# Reading a nanobody interface on a winged helix-turn-helix regulator

The target is a winged helix-turn-helix transcriptional regulator from Actinomycetota, or possibly one domain of it: MTDDALERVGTALADPTRRRILLVLLDRGAYPAELADALGAGRTNISNHLACLRGCGLVRATREGRQVRYELSSPRLAHALADLIDLELEVEQHHNDLDGRG

The starting binder is a nanobody (VHH) of 124 residues: QVQLVESGGGSVQAGGSLRLSCAASGSYISIYYMAWFRQAPGKGREGVAVIHRGPRYADAVKGRFTISQDNAKNTLYLQMNSLKPEDTAMYYCAAGNIVFLSENDLSEDDFSYWGQGTQVTVSS

This is the structural model for those sequences.
Amino acid sequence: MTDDALERVGTALADPTRRRILLVLLDRGAYPAELADALGAGRTNISNHLACLRGCGLVRATREGRQVRYELSSPRLAHALADLIDLELEVEQHHNDLDGRG
Amino acid sequence: QVQLVESGGGSVQAGGSLRLSCAASGSYISIYYMAWFRQAPGKGREGVAVIHRGPRYADAVKGRFTISQDNAKNTLYLQMNSLKPEDTAMYYCAAGNIVFLSENDLSEDDFSYWGQGTQVTVSS
Repeated sequence: MTDDALERVGTALADPTRRRILLVLLDRGAYPAELADALGAGRTNISNHLACLRGCGLVRATREGRQVRYELSSPRLAHALADLIDLELEVEQHHNDLDGRG
Repeated sequence: QVQLVESGGGSVQAGGSLRLSCAASGSYISIYYMAWFRQAPGKGREGVAVIHRGPRYADAVKGRFTISQDNAKNTLYLQMNSLKPEDTAMYYCAAGNIVFLSENDLSEDDFSYWGQGTQVTVSS
């Protein structure tokens, strides 16, 4: 499907922990233990999110002996994520006069 | 990853002004927030100013120093006015991943990338 990548990226970005993982990986590749420590999260929680990101094609895993190093799957994804972070969105403010609830 | 290069340091008389610059280069600069730190002789490194959700300053420099960024967002500035001898220090530009920004905002532990520093000397 022509929008399959958009669906995968959208699903990945919906979760705050996956967003934080991707921000670390924009900086550098990392092991799951490093991500867990850096983000203040449980090892199982991080591993589950990495499995999701890998299944969605957003990260790749490389075996390094007993450890597995994760990184973003491509430079194109990294550029796209950086561009999304740079967006300046004009968000309409709610008015009590306009919709009765703010 | 980011590389940081400071410039603009020098010697001035008390009451004078200096403008520091920090050129940032690297990939995905937008994921970093940037700050100025300083280290006086015999002291630890302390936060001076940061831009993240607006400018924030250490109490010792409020009203005298102004942090700003270029429209291109690759250069950080520190305008230092009404300089005092106690402002004498090595000044460092620092960058941290926005994921690690703490509530205390000027902790050096939140910053992973550092420039080489530029010396500021204020004589009485």

Numbering is sequential along each chain and follows no antibody scheme. All structures and binding effects described here are computed predictions, not measurements.

The site is mostly helical. The nanobody's CDR3 loop meets target R20, L23 and A38, while CDR1 reaches target L23, L26, A78, H79, A82 and D86. Both loops hydrogen-bond to the acidic target residue D27. Each design is built from and compared with the current lead, initially the starting sequence.

## The helical surface beneath CDR1 and CDR3

Design 1 changes Y to L at position 28 and F to H at position 100. Binder Y28 rests against target L26, A78, H79 and A82, and binder F100 against target A38. The design is predicted to bind more weakly, and the model cannot place it reliably. Leucine may cover too little surface, or histidine may be too polar, but the two effects cannot be separated.

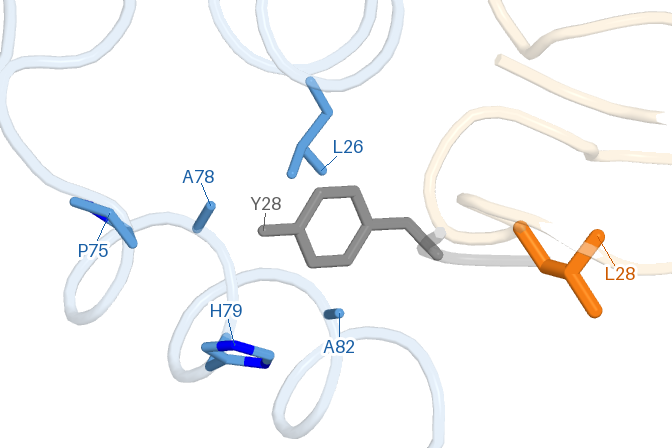
Y to L at position 28 is overlaid on the lead's pose, with the old side chain gray, the new one orange, and target L26, A78, H79 and A82 blue. Each close-up shows one of several predicted models, with close polar atoms joined by dashes; some don't hold up in repeat predictions, and the text doesn't count them.

Design 2 changes N to R at position 97, where the CDR3 asparagine hydrogen-bonds to the backbone of target L23. By the model, binding becomes less likely. No dependable pose emerges; arginine is probably too long to reproduce a short amide's bond.

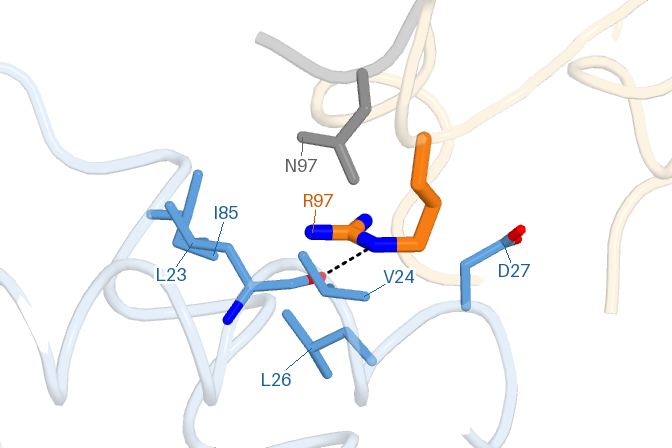
N to R at position 97 is shown near target L23, V24 and D27.

Design 3 changes Y to D at position 28 and S to P at position 102. The tyrosine spans the patch around target H79, while the CDR3 serine has no steady partner. The pair is expected to reduce affinity, and the binding geometry is uncertain. A charge may suit this largely nonpolar patch poorly, or proline may distort CDR3.

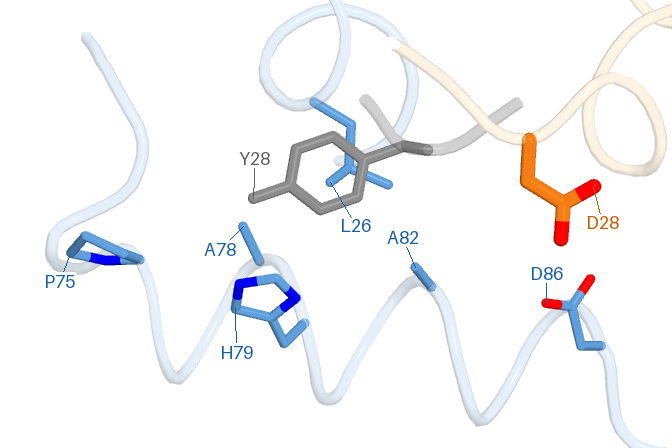
Y to D at position 28 is overlaid on the lead's pose beside target L26, A78, H79 and A82.

Design 4 changes Y to D at position 32, V to P at position 99 and F to M at position 100. Binder Y32 hydrogen-bonds to target D27, the valine touches target R20 and L23, and the phenylalanine meets target A38. The modelled interface deteriorates, leaving no trustworthy placement. Repulsion between the new aspartate and target D27 is plausible, as is disturbed CDR3 packing.

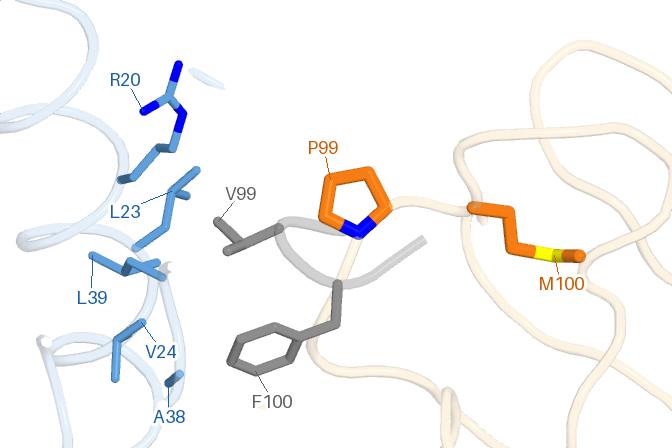
V to P at position 99 and F to M at position 100 are overlaid on the lead's pose near target R20, L23 and A38.

## Around target L23 and D27

Design 5 changes S to R at position 27, R to K at position 53 and N to G at position 104. These sit in CDR1, CDR2 and CDR3 respectively, none in steady contact with the target. Predicted to bind more tightly, this design becomes the current lead. The new residues also lack steady contacts, but binder Q1 gains a backbone-to-backbone hydrogen bond with target D27. The benefit may be indirect and cannot be assigned to one change.

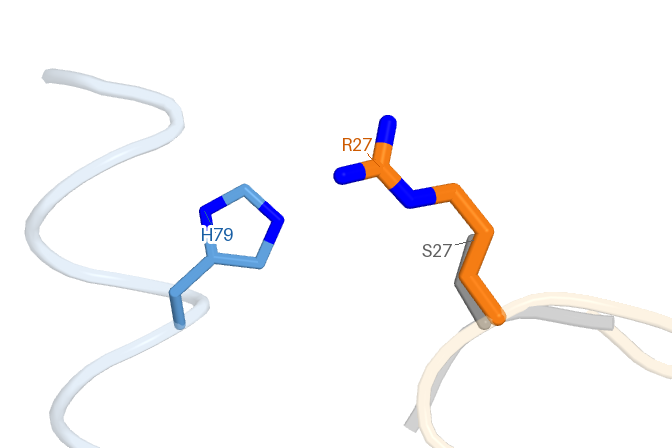
S to R at position 27 is shown with target H79.

Design 6 changes N to D at position 97, replacing the amide bonded to the backbone of target L23. Predicted binding is much weaker, with no reliable pose. Aspartate has nearly the same shape but cannot donate a side-chain hydrogen bond. Together with the arginine result, this suggests a need for a short donor.

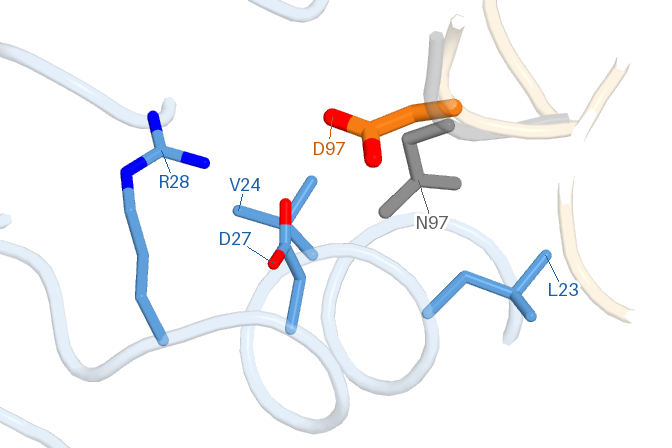
N to D at position 97 is overlaid on the lead's pose near target L23, V24 and D27.

Design 7 changes I to W at position 31 and Y to K at position 32. The isoleucine lies against target L26 and D27, and the tyrosine bonds to that same aspartate. The model finds binding far less likely and settles on no clear arrangement. Tryptophan may crowd the helix, and lysine, despite its complementary charge, lacks the ring's packing surface.

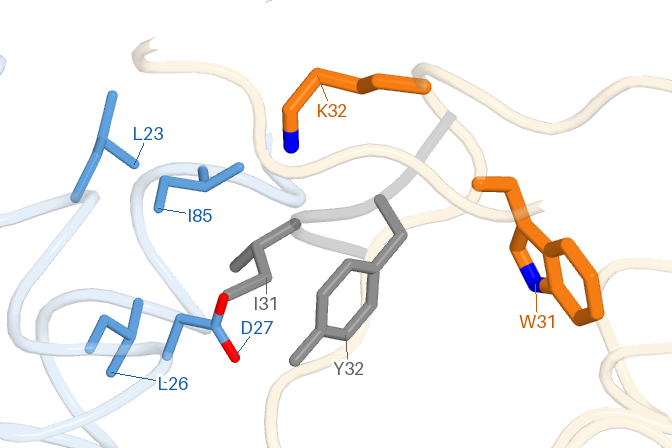
I to W at position 31 and Y to K at position 32 are overlaid on the lead's pose near target L23, L26 and D27.

Design 8 changes G to V at position 96, a CDR3 position with no steady target contact. The modelled interface improves greatly, and V96 is carried forward in the current lead. Valine makes no steady contact either. However, binder R27 now touches target D27 and hydrogen-bonds to the backbone of target L26 and D27. Binder Q1 loses its bonds to target D27, and binder Y28 leaves target L26. Valine is less flexible than glycine, so it may steady the neighbouring residues that do touch the target.

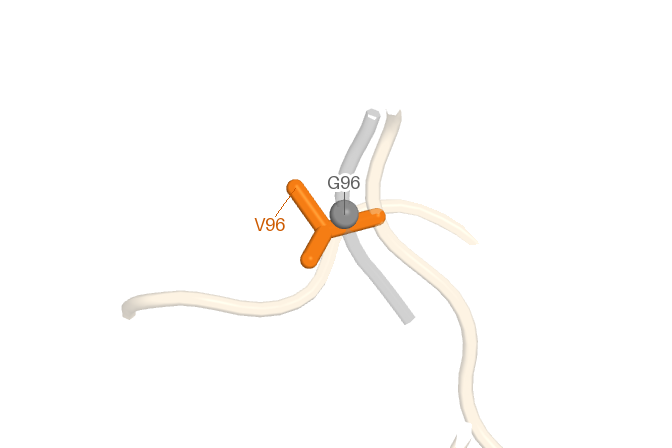
G to V at position 96 is shown, with no target residue close enough to draw.

Design 9 changes Y to G at position 28, S to G at position 30 and Y to P at position 113. Binder Y28 covers target A78, H79 and A82, the serine touches target D86, and binder Y113 bonds to target D27. A large drop in affinity is expected, and the pose is unresolved. Stripping contacts from both loops probably leaves too little support.

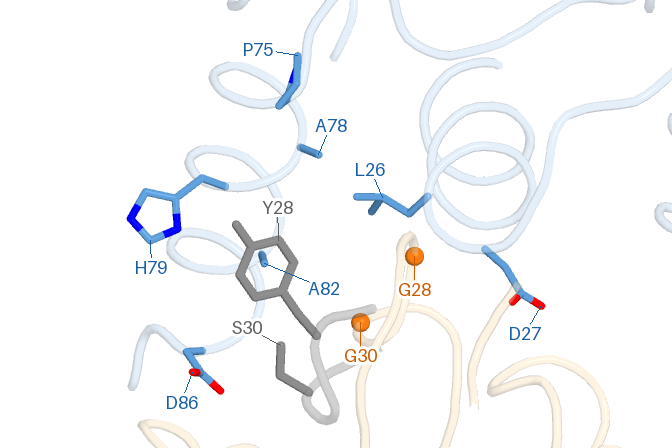
Y to G at position 28 and S to G at position 30 are overlaid on the lead's pose near target A78, H79, A82 and D86.

Design 10 changes I to V at position 98, whose side chain sits against target L23. It is predicted to bind much more weakly. Valine still reaches that leucine, but binder V99 no longer does, and binder Y28 loses target A78. Isoleucine's extra carbon may help set how the whole nanobody sits.

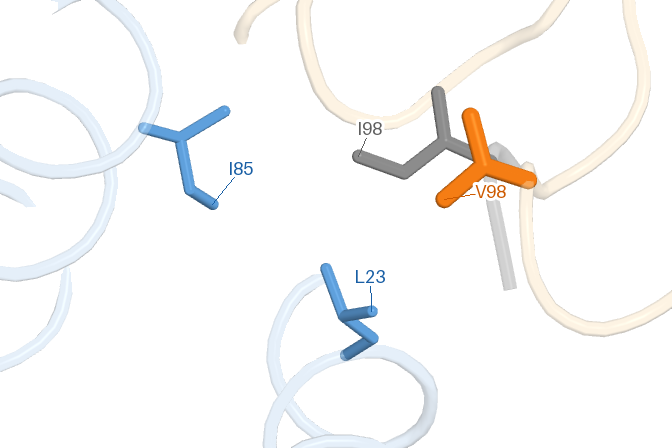
I to V at position 98 is shown with target L23 and I85.

## The flanks at target A38 and D86

Design 11 changes G to N at position 54 and F to Y at position 100. The CDR2 glycine has no steady contact, and the phenylalanine touches target A38. The pair is expected to enhance affinity, and both changes enter the current lead. Binder Y100 keeps the alanine contact, while binder N54 finds no steady partner. Binder S30 gains a hydrogen bond to target D86, and binder K53 touches that aspartate and bonds to the backbone of target I85. These additions may explain the gain, though either change could be responsible.

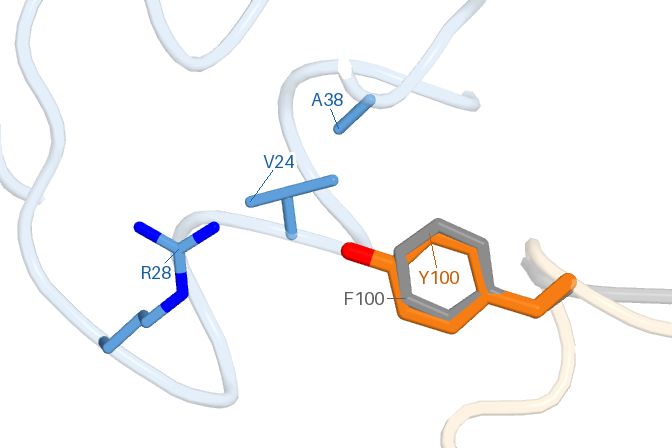
F to Y at position 100 is shown with target V24, R28 and A38.

Design 12 changes R to S at position 27, S to G at position 30 and V to I at position 99. The arginine bonds to the backbone of target D27, binder S30 bonds to target D86, and the valine contacts target R20 and L23. By the model, this design is far less likely to bind. Binder S27 bonds to the backbone of target L26, and binder G30 only grazes target I85. Binder I99 adds target V24 to its contacts, while binder Q1 and I31 gain target R28 and L23 respectively. The extra packing apparently fails to replace the lost hydrogen bonds.

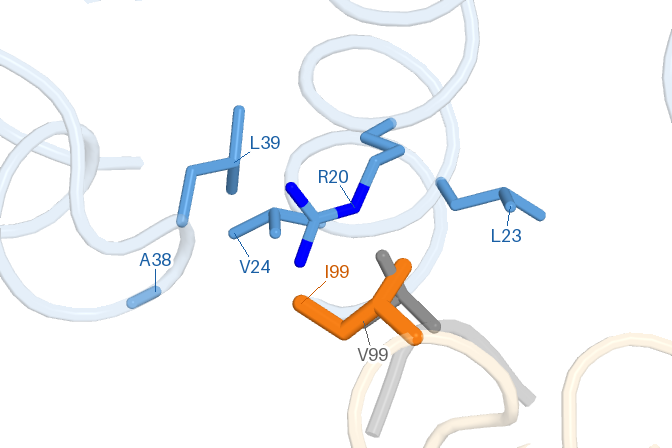
V to I at position 99 is shown with target R20, L23 and V24.

Design 13 changes R to S at position 27, S to G at position 30 and K to S at position 53. Besides the bonds to target D27 and D86, this involves a lysine that touches target D86 and bonds to the backbone of target I85 and L87. The modelled interface deteriorates sharply. Binder S27 and G30 merely brush the target, and binder S53 has no steady contact. Binder Y28 trades target A78 and H79 for a bond to target D86, and binder Q1 regains its backbone bond to target D27. Without the polar anchors, CDR1 seems to shift.

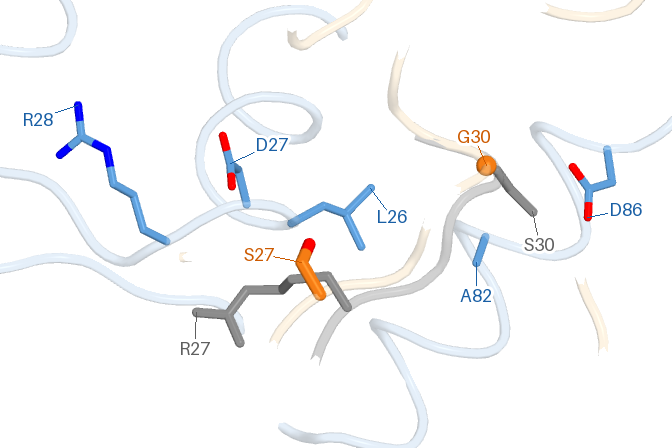
R to S at position 27 and S to G at position 30 are shown with target L26, D27 and D86.

Design 14 changes S to G at position 30 and Y to R at position 32, the hydrogen-bond partners of target D86 and D27 respectively. Much weaker binding is predicted, without a credible pose. Every design with a charge at binder position 32 or glycine at 30 has fared worse, suggesting the original side chains matter, though neither position is varied alone.

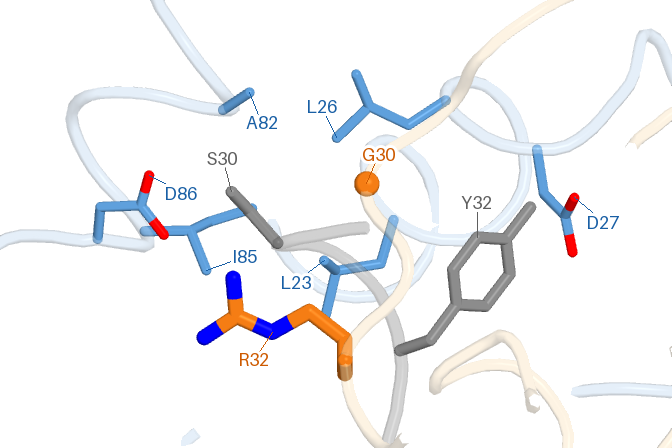
S to G at position 30 and Y to R at position 32 are overlaid on the lead's pose near target D27 and D86.

## CDR3 against the helix bearing target L23 and D27

Design 15 changes Y to D at position 113, where tyrosine leans on and hydrogen-bonds to target D27. The change is expected to reduce affinity. The aspartate makes no steady contact, plausibly because like charges repel. Binder R27 gains a salt bridge to target D27, and binder S30 moves its hydrogen bond from target D86 to the backbone of target A82, apparently without making up the loss.

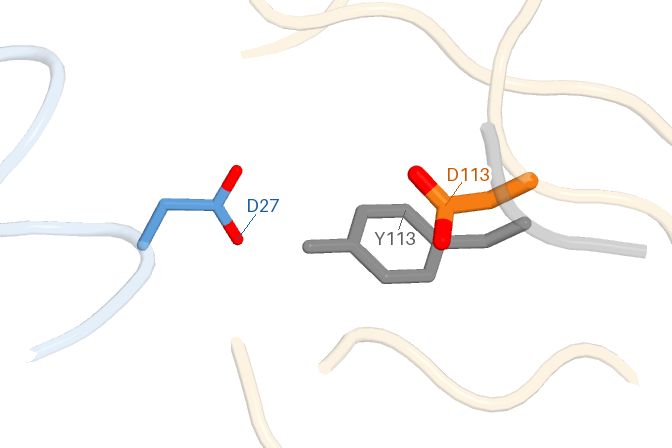
Y to D at position 113 is shown with target D27.

Design 16 changes N to I at position 97 and I to W at position 98. The original residues meet target L23 through a hydrogen bond and nonpolar contact respectively. Binding is far less likely by the model, which cannot position the nanobody with confidence. Isoleucine's side chain cannot supply the bond, and tryptophan may be too bulky.

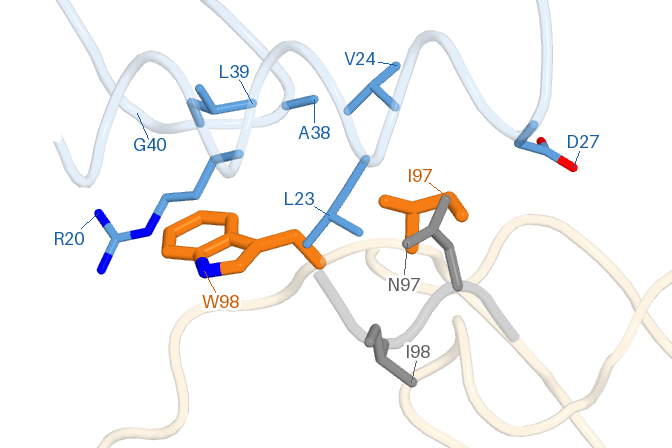
N to I at position 97 and I to W at position 98 are shown with target R20, L23, V24 and D27.

## What the target wants from a binder

The best overall is design 11, predicted to bind much more tightly than the start. It carries the new binder residues R27, K53, N54, V96, Y100 and G104. Its interface is modelled with confidence and includes a hydrogen bond from binder framework residue N71 to target D86.

Its sequence is: QVQLVESGGGSVQAGGSLRLSCAASGRYISIYYMAWFRQAPGKGREGVAVIHKNPRYADAVKGRFTISQDNAKNTLYLQMNSLKPEDTAMYYCAAVNIVYLSEGDLSEDDFSYWGQGTQVTVSS

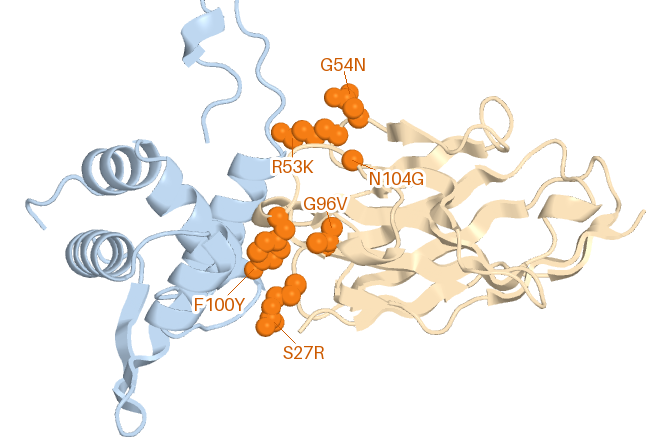
The whole final complex shows the target in pale blue and the binder in pale orange, with side chains that differ from the start as orange spheres.

At target L23, the predictions favor a short hydrogen-bond donor, binder N97, beside a closely fitted hydrophobic residue, I98. They also favor valine over glycine at binder position 96, although it makes no steady contact. These preferences rest on single changes, as does that for binder Y113 over aspartate against target D27.

Combined changes suggest keeping binder Y28 over target A78, H79 and A82, binder I31 and Y32 against target D27, and a phenylalanine or tyrosine ring at binder position 100 against target A38. They also favor the polar anchors: binder R27 at the backbone of target D27, and binder S30 and K53 around target D86.

The predictions argue against aspartate near target D27, swapping contact tyrosines for charged residues, inserting tryptophan in place of contact isoleucines, and replacing contact residues with glycine or proline.